The target is a response regulator receiver protein from Desulfovibrionaceae, or possibly one domain of it.

Target sequence: MPRFLVVDDSSSARRFLQGILTPLGECDMAASGMEAVLSVARAMEDGWRYDAIFMDIMMPEVDGLTACRKIREMEAAAGLDFCDISRIVVISCLSDSGHVLDAQFESGADVYLTKPVEVGAVQEVLRNLGLSGEQLIGMDGEEF

Starting nanobody, numbered sequentially along its chain: EVQLVESGGGLVQAGGSLRLSCVASGITVSRRFLAWYRQPPGNERDWVATILGGKTYYADSVKGRFTVSRDNAKNTLYLQMNSLEPEDTATYYCWDALNDIWGQGTLVTVSS

The predicted pose of the binder on its target:
């Protein structure tokens, strides 16, 4: 069963994503980049990791891209490779796509979502990451 | 306020051993996410070893030769380095991942 972390300083944004993710797996919440980093550290100490982290990048104090870099540093410092690290979905506004692309490469994020975040967009991301499960239950074994 | 102070570096012959210490203040080392990094001369900082709760992790280049440990009573993180090689020459830093605090470093020079 997948484990999710939702990181946003807005309680309504966290609850929106929680509503989408809870049917698919367990969902933890963080209100800041630092709280997200602490949640990841605790998971690693307990011997597990989040399958996907949904990270809003515009937060006070520790922004989401800084939190992503920190998470990747902690994973590297635990000797984790690509197969073992969490998937990170960054959520941003469209206002600075050039800056966002550069930060995505440097932060280690896997996927980008733009605001406003819609249910269908989240479900498509989960399908592409192999975390939805419903669409790909081998009904007749077709592949493309 | 949070400080990490490394010590124990020095000049050592290849095949020798050193133990580095990282004394912490402002935090407790118990069960904390703490790591050792090193920066060889003219190169980038590389991860060496990590202690997190009851678990330890090592870079492939040091596995079997280096051991990370902690002494909660002395609030100190250790790196025991055995079978040292010239390529282990670097400034060694300890890192508190959660506060993103680094020590000042201690230089280890391994001579052939």
């Amino acid at each position: 069963m997948p484990r999710f972390l939702v990181v946003d300083d807005s309680s309504s944004a966290r609850r929106f994503l929680q509503g989408i993710l809870t049917p698919l797996g367990e969902c933890d919440m963080a209100a800041s980049g630092m709280e997200a980093v602490l949640s990841v550290a605790r998971a690693m100490e307990d011997g597990w990791r989040y399958d996907a982290i949904f990270m809003d990048i515009m937060m006070p104090e520790v922004d989401g891209l800084t939190a992503c870099r920190k998470i990747r540093e902690m994973e590297a410092a635990a000797g984790l490779d690509f197969c073992d690290i969490s998937r990170i979905v960054v959520i941003s506004c469209l206002s600075d796509s050039g800056h966002v692309l550069d930060a995505q490469f440097e932060s280690g994020a896997d996927v980008y979502l733009t605001k406003p975040v819609e249910v269908g967009a989240v479900q498509e991301v989960l399908r592409n990451l192999g975390l939805s499960g419903e669409q790909l239950i081998g009904m007749d074994g077709e592949e493309f | 306020e949070v400080q990490l102070v490394e010590s124990g570096g020095g000049l050592v012959q290849a095949g020798g051993s050193l133990r580095l210490s990282c004394v912490a203040s402002g935090i407790t080392v118990s069960r904390r996410f703490l790591a050792w990094y090193r920066q060889p001369p003219g190169n980038e900082r590389d991860w060496v070893a990590t202690i997190l709760g009851g678990k330890t992790y090592y870079a492939d280049s040091v596995k079997g030769r280096f051991t990370v440990s902690r002494d909660n009573a002395k609030n100190t993180l250790y790196l025991q380095m055995n079978s040292l090689e010239p390529e282990d020459t670097a400034t060694y830093y300890c890192w508190d991942a959660l506060n993103d605090i680094w020590g000042q470093g201690t230089l280890v020079t391994v001579s052939s």

All structures and binding outcomes here are computed predictions, not measurements.

In predicted binding, is the T50S, G53N variant an improvement or a regression over the starting design?

Result: A regression. In the binder's CDR2, T50 hydrogen-bonds to the backbone of target A77, and G53 grazes target E45. The variant has no reliable pose, so neither swap can be singled out.

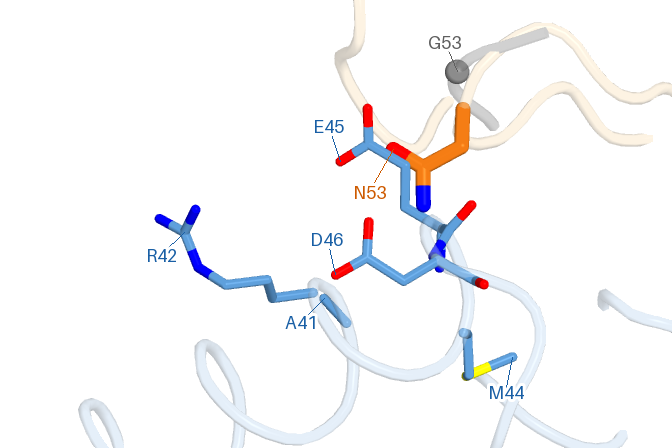
G53N near target M44, E45 and D46, overlaid on the parent's pose, with the old side chain gray, the new one orange and target residues blue. These views use one predicted model apiece and draw its polar contacts as dashes; a bond that most other predictions lack is treated as absent in the text.

Does D100W, in the binder's CDR3, tend to improve or spoil modelled binding?

Result: It tends to spoil it. D100 forms a salt bridge with target K70, though it also lies near the like charge of target E73. Tryptophan trades that charge for bulk, and in this parent no convincing complex emerges.

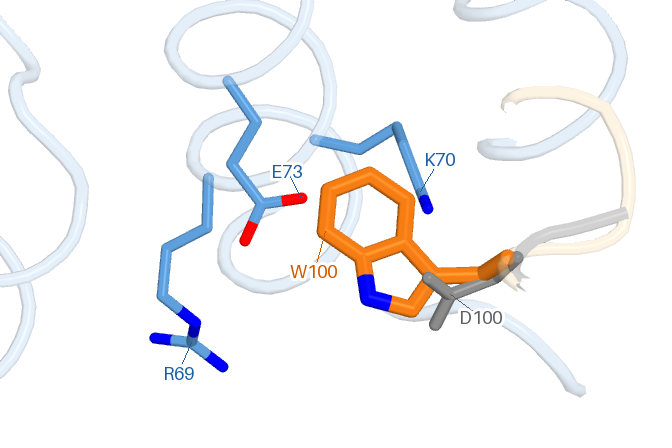
D100W near target R69, K70 and E73, overlaid on the parent's pose.

Would replacing the parent with the R31K, T50S variant improve our predicted hit?

Result: No, a setback. The binder's R31, in CDR1, makes a salt bridge with target E45. Lysine keeps the charge, and serine keeps the hydroxyl available to target A77, yet the pose becomes uncertain. The contacts do not explain why.

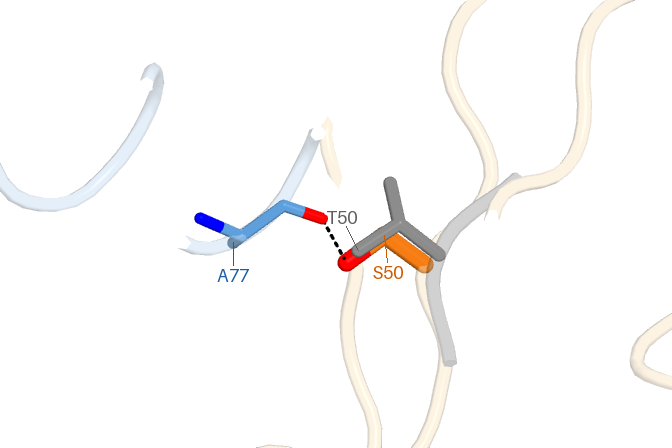
T50S beside target A77.

Is the CDR3 swap L98P a predicted improvement or a regression?

Result: A large improvement, and it becomes the parent. Leucine rests on target L38, whereas proline rests on A41 of the same helix. The binder's F33 gains packing and a backbone hydrogen bond with target E45. Meanwhile, its R31 loses the salt bridge to E45, and its framework W47 loses a hydrogen bond to target A77 and packing on G79. Proline restricts the backbone, which may hold the loop in a shape that seats the binder better.

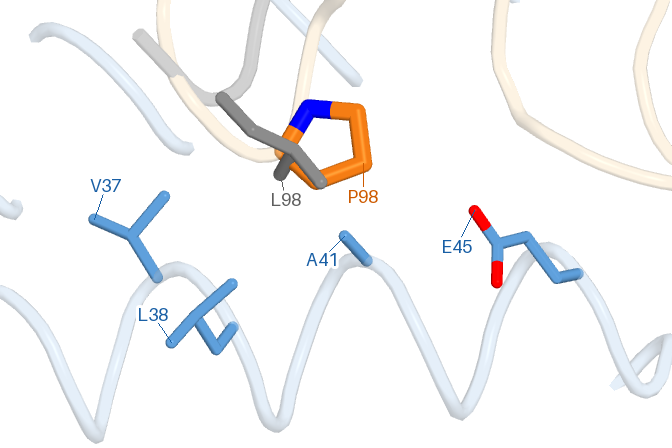
L98P among target V37, L38, A41 and E45.

Does F33V, in CDR1, tend to help or harm predicted binding?

Result: It harms it greatly. The binder's F33 lies against target M44, E45, M74 and A77, bridging two helices. With valine there is no dependable pose. It is hydrophobic too, but probably too short to cover that surface.

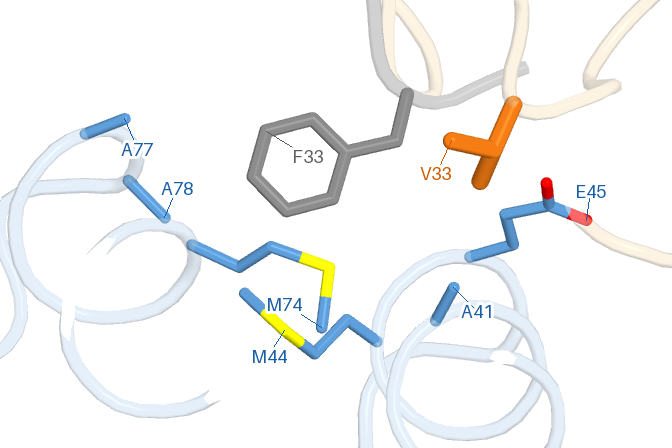
F33V facing target M44, E45, M74 and A77.

Would the L52Y, G53K, Y57H variant give us a better modelled hit?

Result: No, a large setback. In the binder's CDR2, L52 presses on target M44 and E45, G53 brushes E45, and Y57 covers A78. The swaps add bulk and charge and shrink a ring, and any of them could be why the binder is no longer placed with certainty.

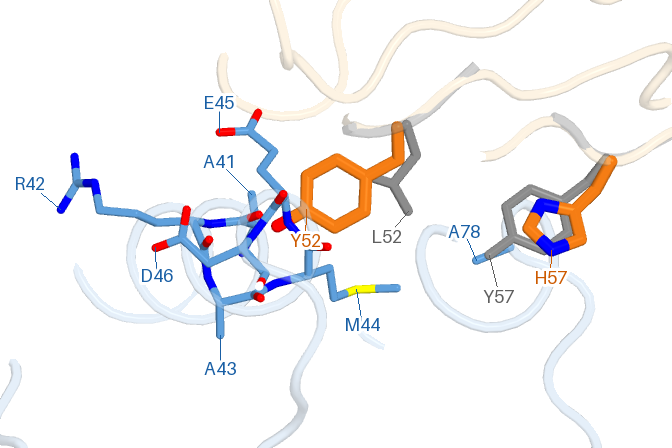
L52Y and Y57H near target M44, E45 and A78, overlaid on the parent's pose.

In computed binding, is the T50I, L52M, Y57N variant a step forward or back?

Result: A long step back, with no trustworthy pose. Isoleucine at binder position 50 lacks a hydroxyl to offer the backbone of target A77. That is a plausible cost, but CDR2 also gains a more flexible chain where it meets target M44 and loses the ring over A78.

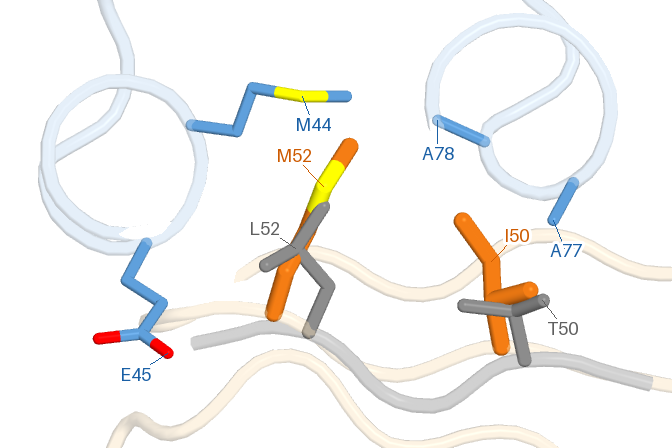
L52M and T50I near target M44, E45, A77 and A78.

Do G53R and P98R together tend to improve or spoil predicted binding?

Result: They spoil it badly. The binder's G53 skims target E45, and its P98 sits on A41. Arginines might seem suited to the nearby acid, but no credible complex forms. A long, charged chain may fit poorly against the small, nonpolar A41, though the pair cannot be separated.

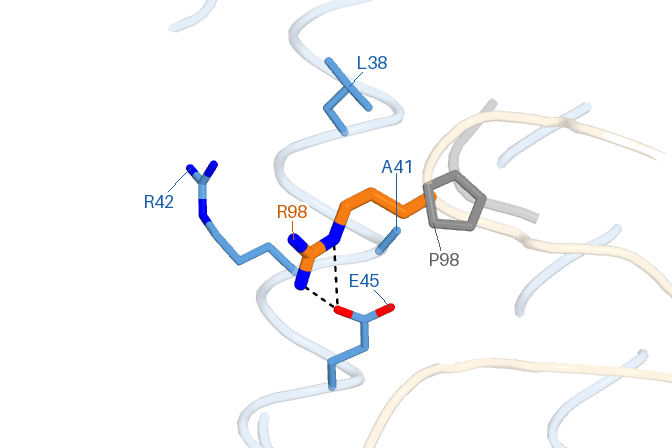
P98R near target L38, A41, R42 and E45.

Would moving to the R32T, L52I, Y57F variant strengthen our predicted hit?

Result: No, a major setback. The binder's R32, in CDR1, has only a glancing contact with target E45. The other swaps keep hydrophobic groups at the positions facing target M44 and A78. Even so, the pose is unresolved, and the contacts offer no clear cause.

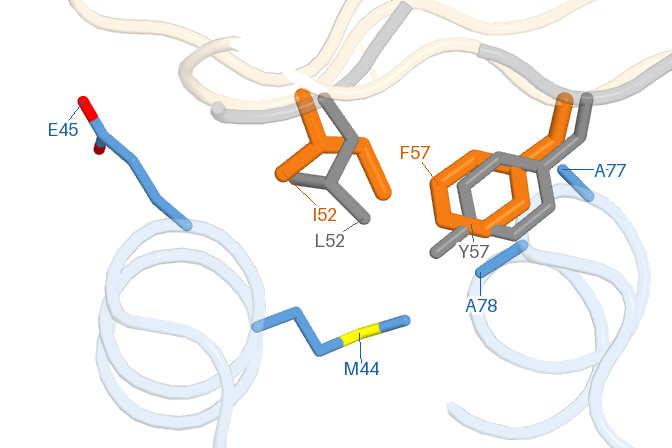
L52I and Y57F near target M44, E45, A77 and A78.

Is the F33V, L52Y variant an improvement or a regression in modelled binding?

Result: A severe regression, again without a reliable pose. Both binder positions lean on target M44 and E45. Valine at 33 is already very costly alone, and adding an aromatic ring at 52 does not make up for it.

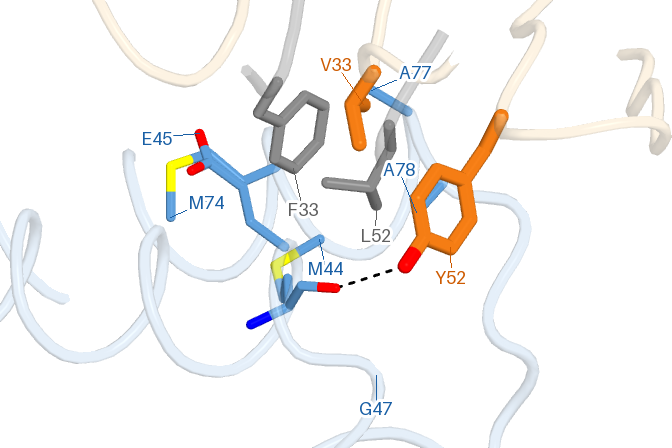
F33V and L52Y near target M44, E45, M74 and A77.

Do G53N, N99V and D100W together tend to raise or lower predicted binding?

Result: They raise it, and all three are carried forward. The binder's N53 lightly touches target M44, E45 and G47, while the faint contact at CDR3 position 99 moves from target L38 to M34. W100 gives up the salt bridge and packs against target K70, E73 and M74, and the binder's framework Y37 now packs on E73.

Tryptophan can cover methionine and the carbon stems of charged side chains, and it removes an acid from beside target E73. Still, credit belongs to the set. Since D100W alone hurts the starting design, its value seems to depend on P98 or the accompanying swaps.

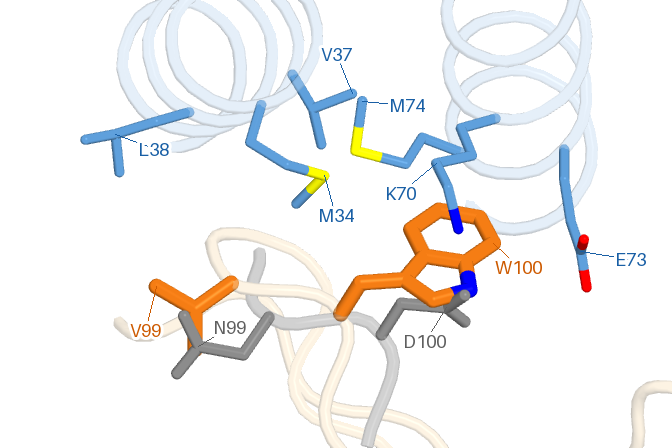
D100W and N99V near target M34, L38, K70, E73 and M74.

Would the R31K, F33K, T50V variant improve on the parent's computed binding?

Result: No, a large setback, and the pose is in doubt. In this parent, binder R31 hydrogen-bonds to the backbone of target E45 and pairs with D46. F33K puts a charge on the largely nonpolar patch of target A41, M44, M74 and A77, and T50V removes the hydroxyl facing A77. Each could contribute.

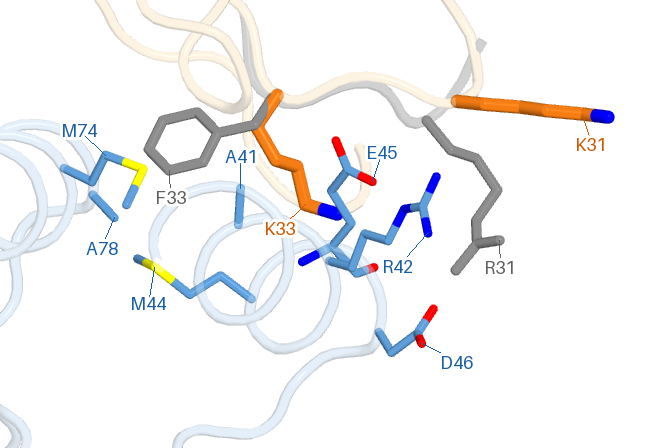
F33K and R31K near target M44, E45, D46 and M74, overlaid on the parent's pose.

In predicted binding, does the R31S, P98V variant advance or regress?

Result: It regresses sharply, leaving no convincing pose. Serine at binder position 31 cannot form a salt bridge with target D46, and valine at 98 lacks the rigid ring that rests on target A41. Either loss may matter.

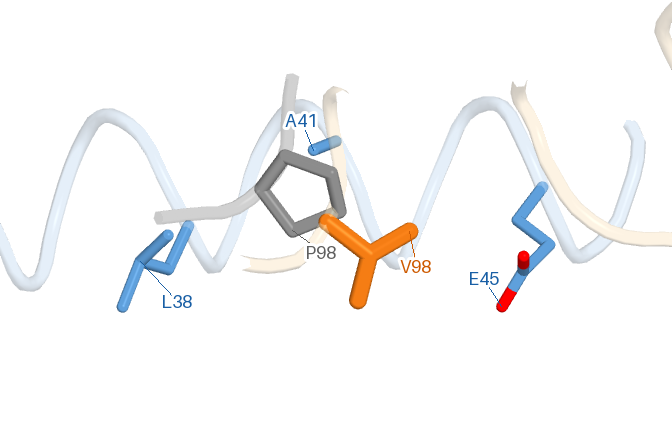
P98V near target L38, A41 and E45.

Does P98A alone tend to improve or spoil modelled binding?

Result: It tends to spoil it. The binder still docks, but alanine only grazes target V37, L38, A41 and E45, where proline packs on A41. With leucine also worse here, the position appears to favor proline's compact ring and backbone restraint over simply being small or hydrophobic.

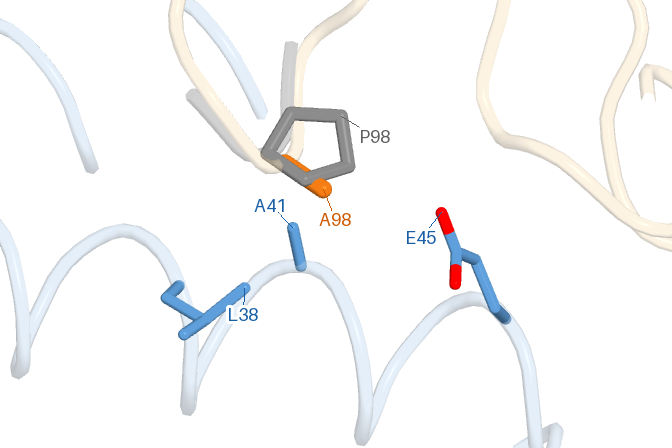
P98A near target L38, A41 and E45.

Would exchanging the parent for the T50S, L52V variant improve our predicted hit?

Result: Yes, an improvement, and both swaps are kept. The binder's S50 preserves the hydrogen bond to the backbone of target A77 but drops threonine's packing there. V52 still contacts target M44 and E45, and the binder's F33 now reaches target A78. Smaller side chains may let CDR2 settle more comfortably. T50S also appears in two earlier regressions, so the gain cannot be assigned to serine alone.

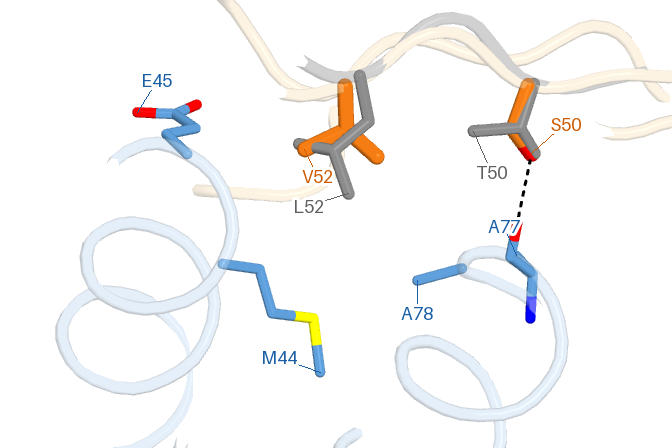
L52V and T50S near target M44, E45, A77 and A78.

Is the reversal W100D an improvement or a regression in computed binding?

Result: A large regression. Aspartate restores the binder's salt bridge with target K70 but forfeits tryptophan's packing across target V37, K70, E73 and M74. This swap isolates the position: in this parent, broad coverage seems to be worth much more than the charge pair.

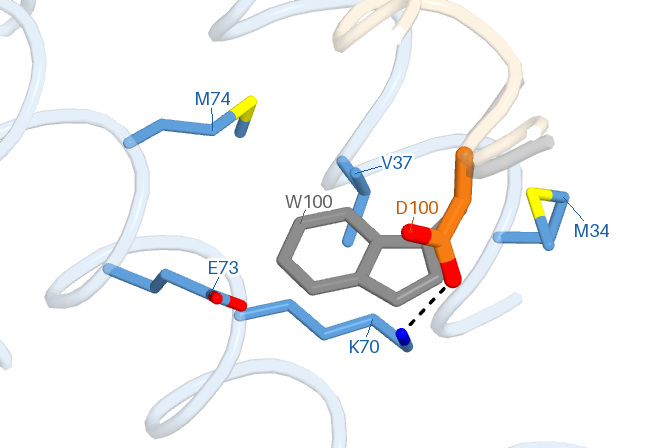
W100D near target V37, K70, E73 and M74.

Does W95Y, at the base of CDR3, tend to help or hurt predicted binding?

Result: It hurts it greatly. The binder's W95 packs on target M74, whereas tyrosine only skims K70. The binder's W100 shifts from target E73 and M74 toward M34 and V62, and its Y37 loses a hydrogen bond to E73. The larger ring probably supports its neighbors' positions as well as making its own contact.

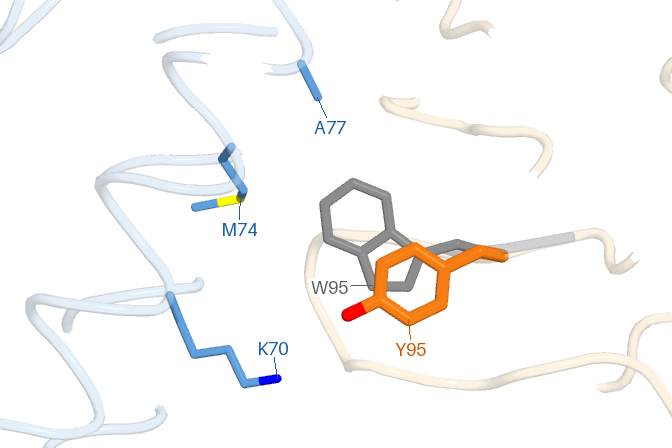
W95Y near target K70, M74 and A77.

The best design overall is the parent from the T50S, L52V step, which also carries G53N, L98P, N99V and D100W. It is predicted to bind far better than the starting design, with a confidently modelled interface.

Final sequence: EVQLVESGGGLVQAGGSLRLSCVASGITVSRRFLAWYRQPPGNERDWVASIVNGKTYYADSVKGRFTVSRDNAKNTLYLQMNSLEPEDTATYYCWDAPVWIWGQGTLVTVSS

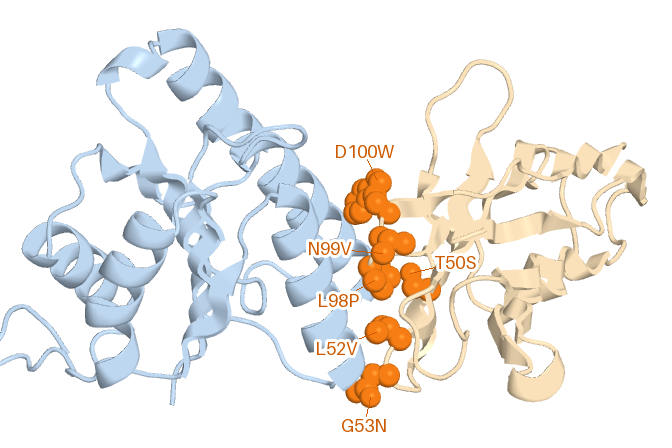
The final complex, with the target pale blue, the binder pale orange and the side chains that differ from the start as orange spheres.

The predictions favor a binder that covers the helical surface around target M44, M74 and A77 with large rings. Binder F33 spans both helices, W95 rests on target M74 alongside A97, and W100 covers target V37, K70, E73 and M74. Proline is preferred at binder position 98, against target A41, and W100 is favored only in designs that have it.

Around this core, the best model has a small hydroxyl side chain at binder position 50 for the backbone of target A77, and a compact hydrophobe at 52 against target M44 and E45. The binder's W47 and Y57 cover target A77 to G79, and its Y37 hydrogen-bonds to target E73. These roles are less certain, because none is tested by a single swap.

The predictions argue against shrinking the rings at binder positions 33 and 95, replacing P98, or trading W100 for a salt bridge once it is well seated. Variants that add positive charge at 33, 53 or 98, or remove the hydroxyl at 50, also fare poorly, though always alongside other swaps.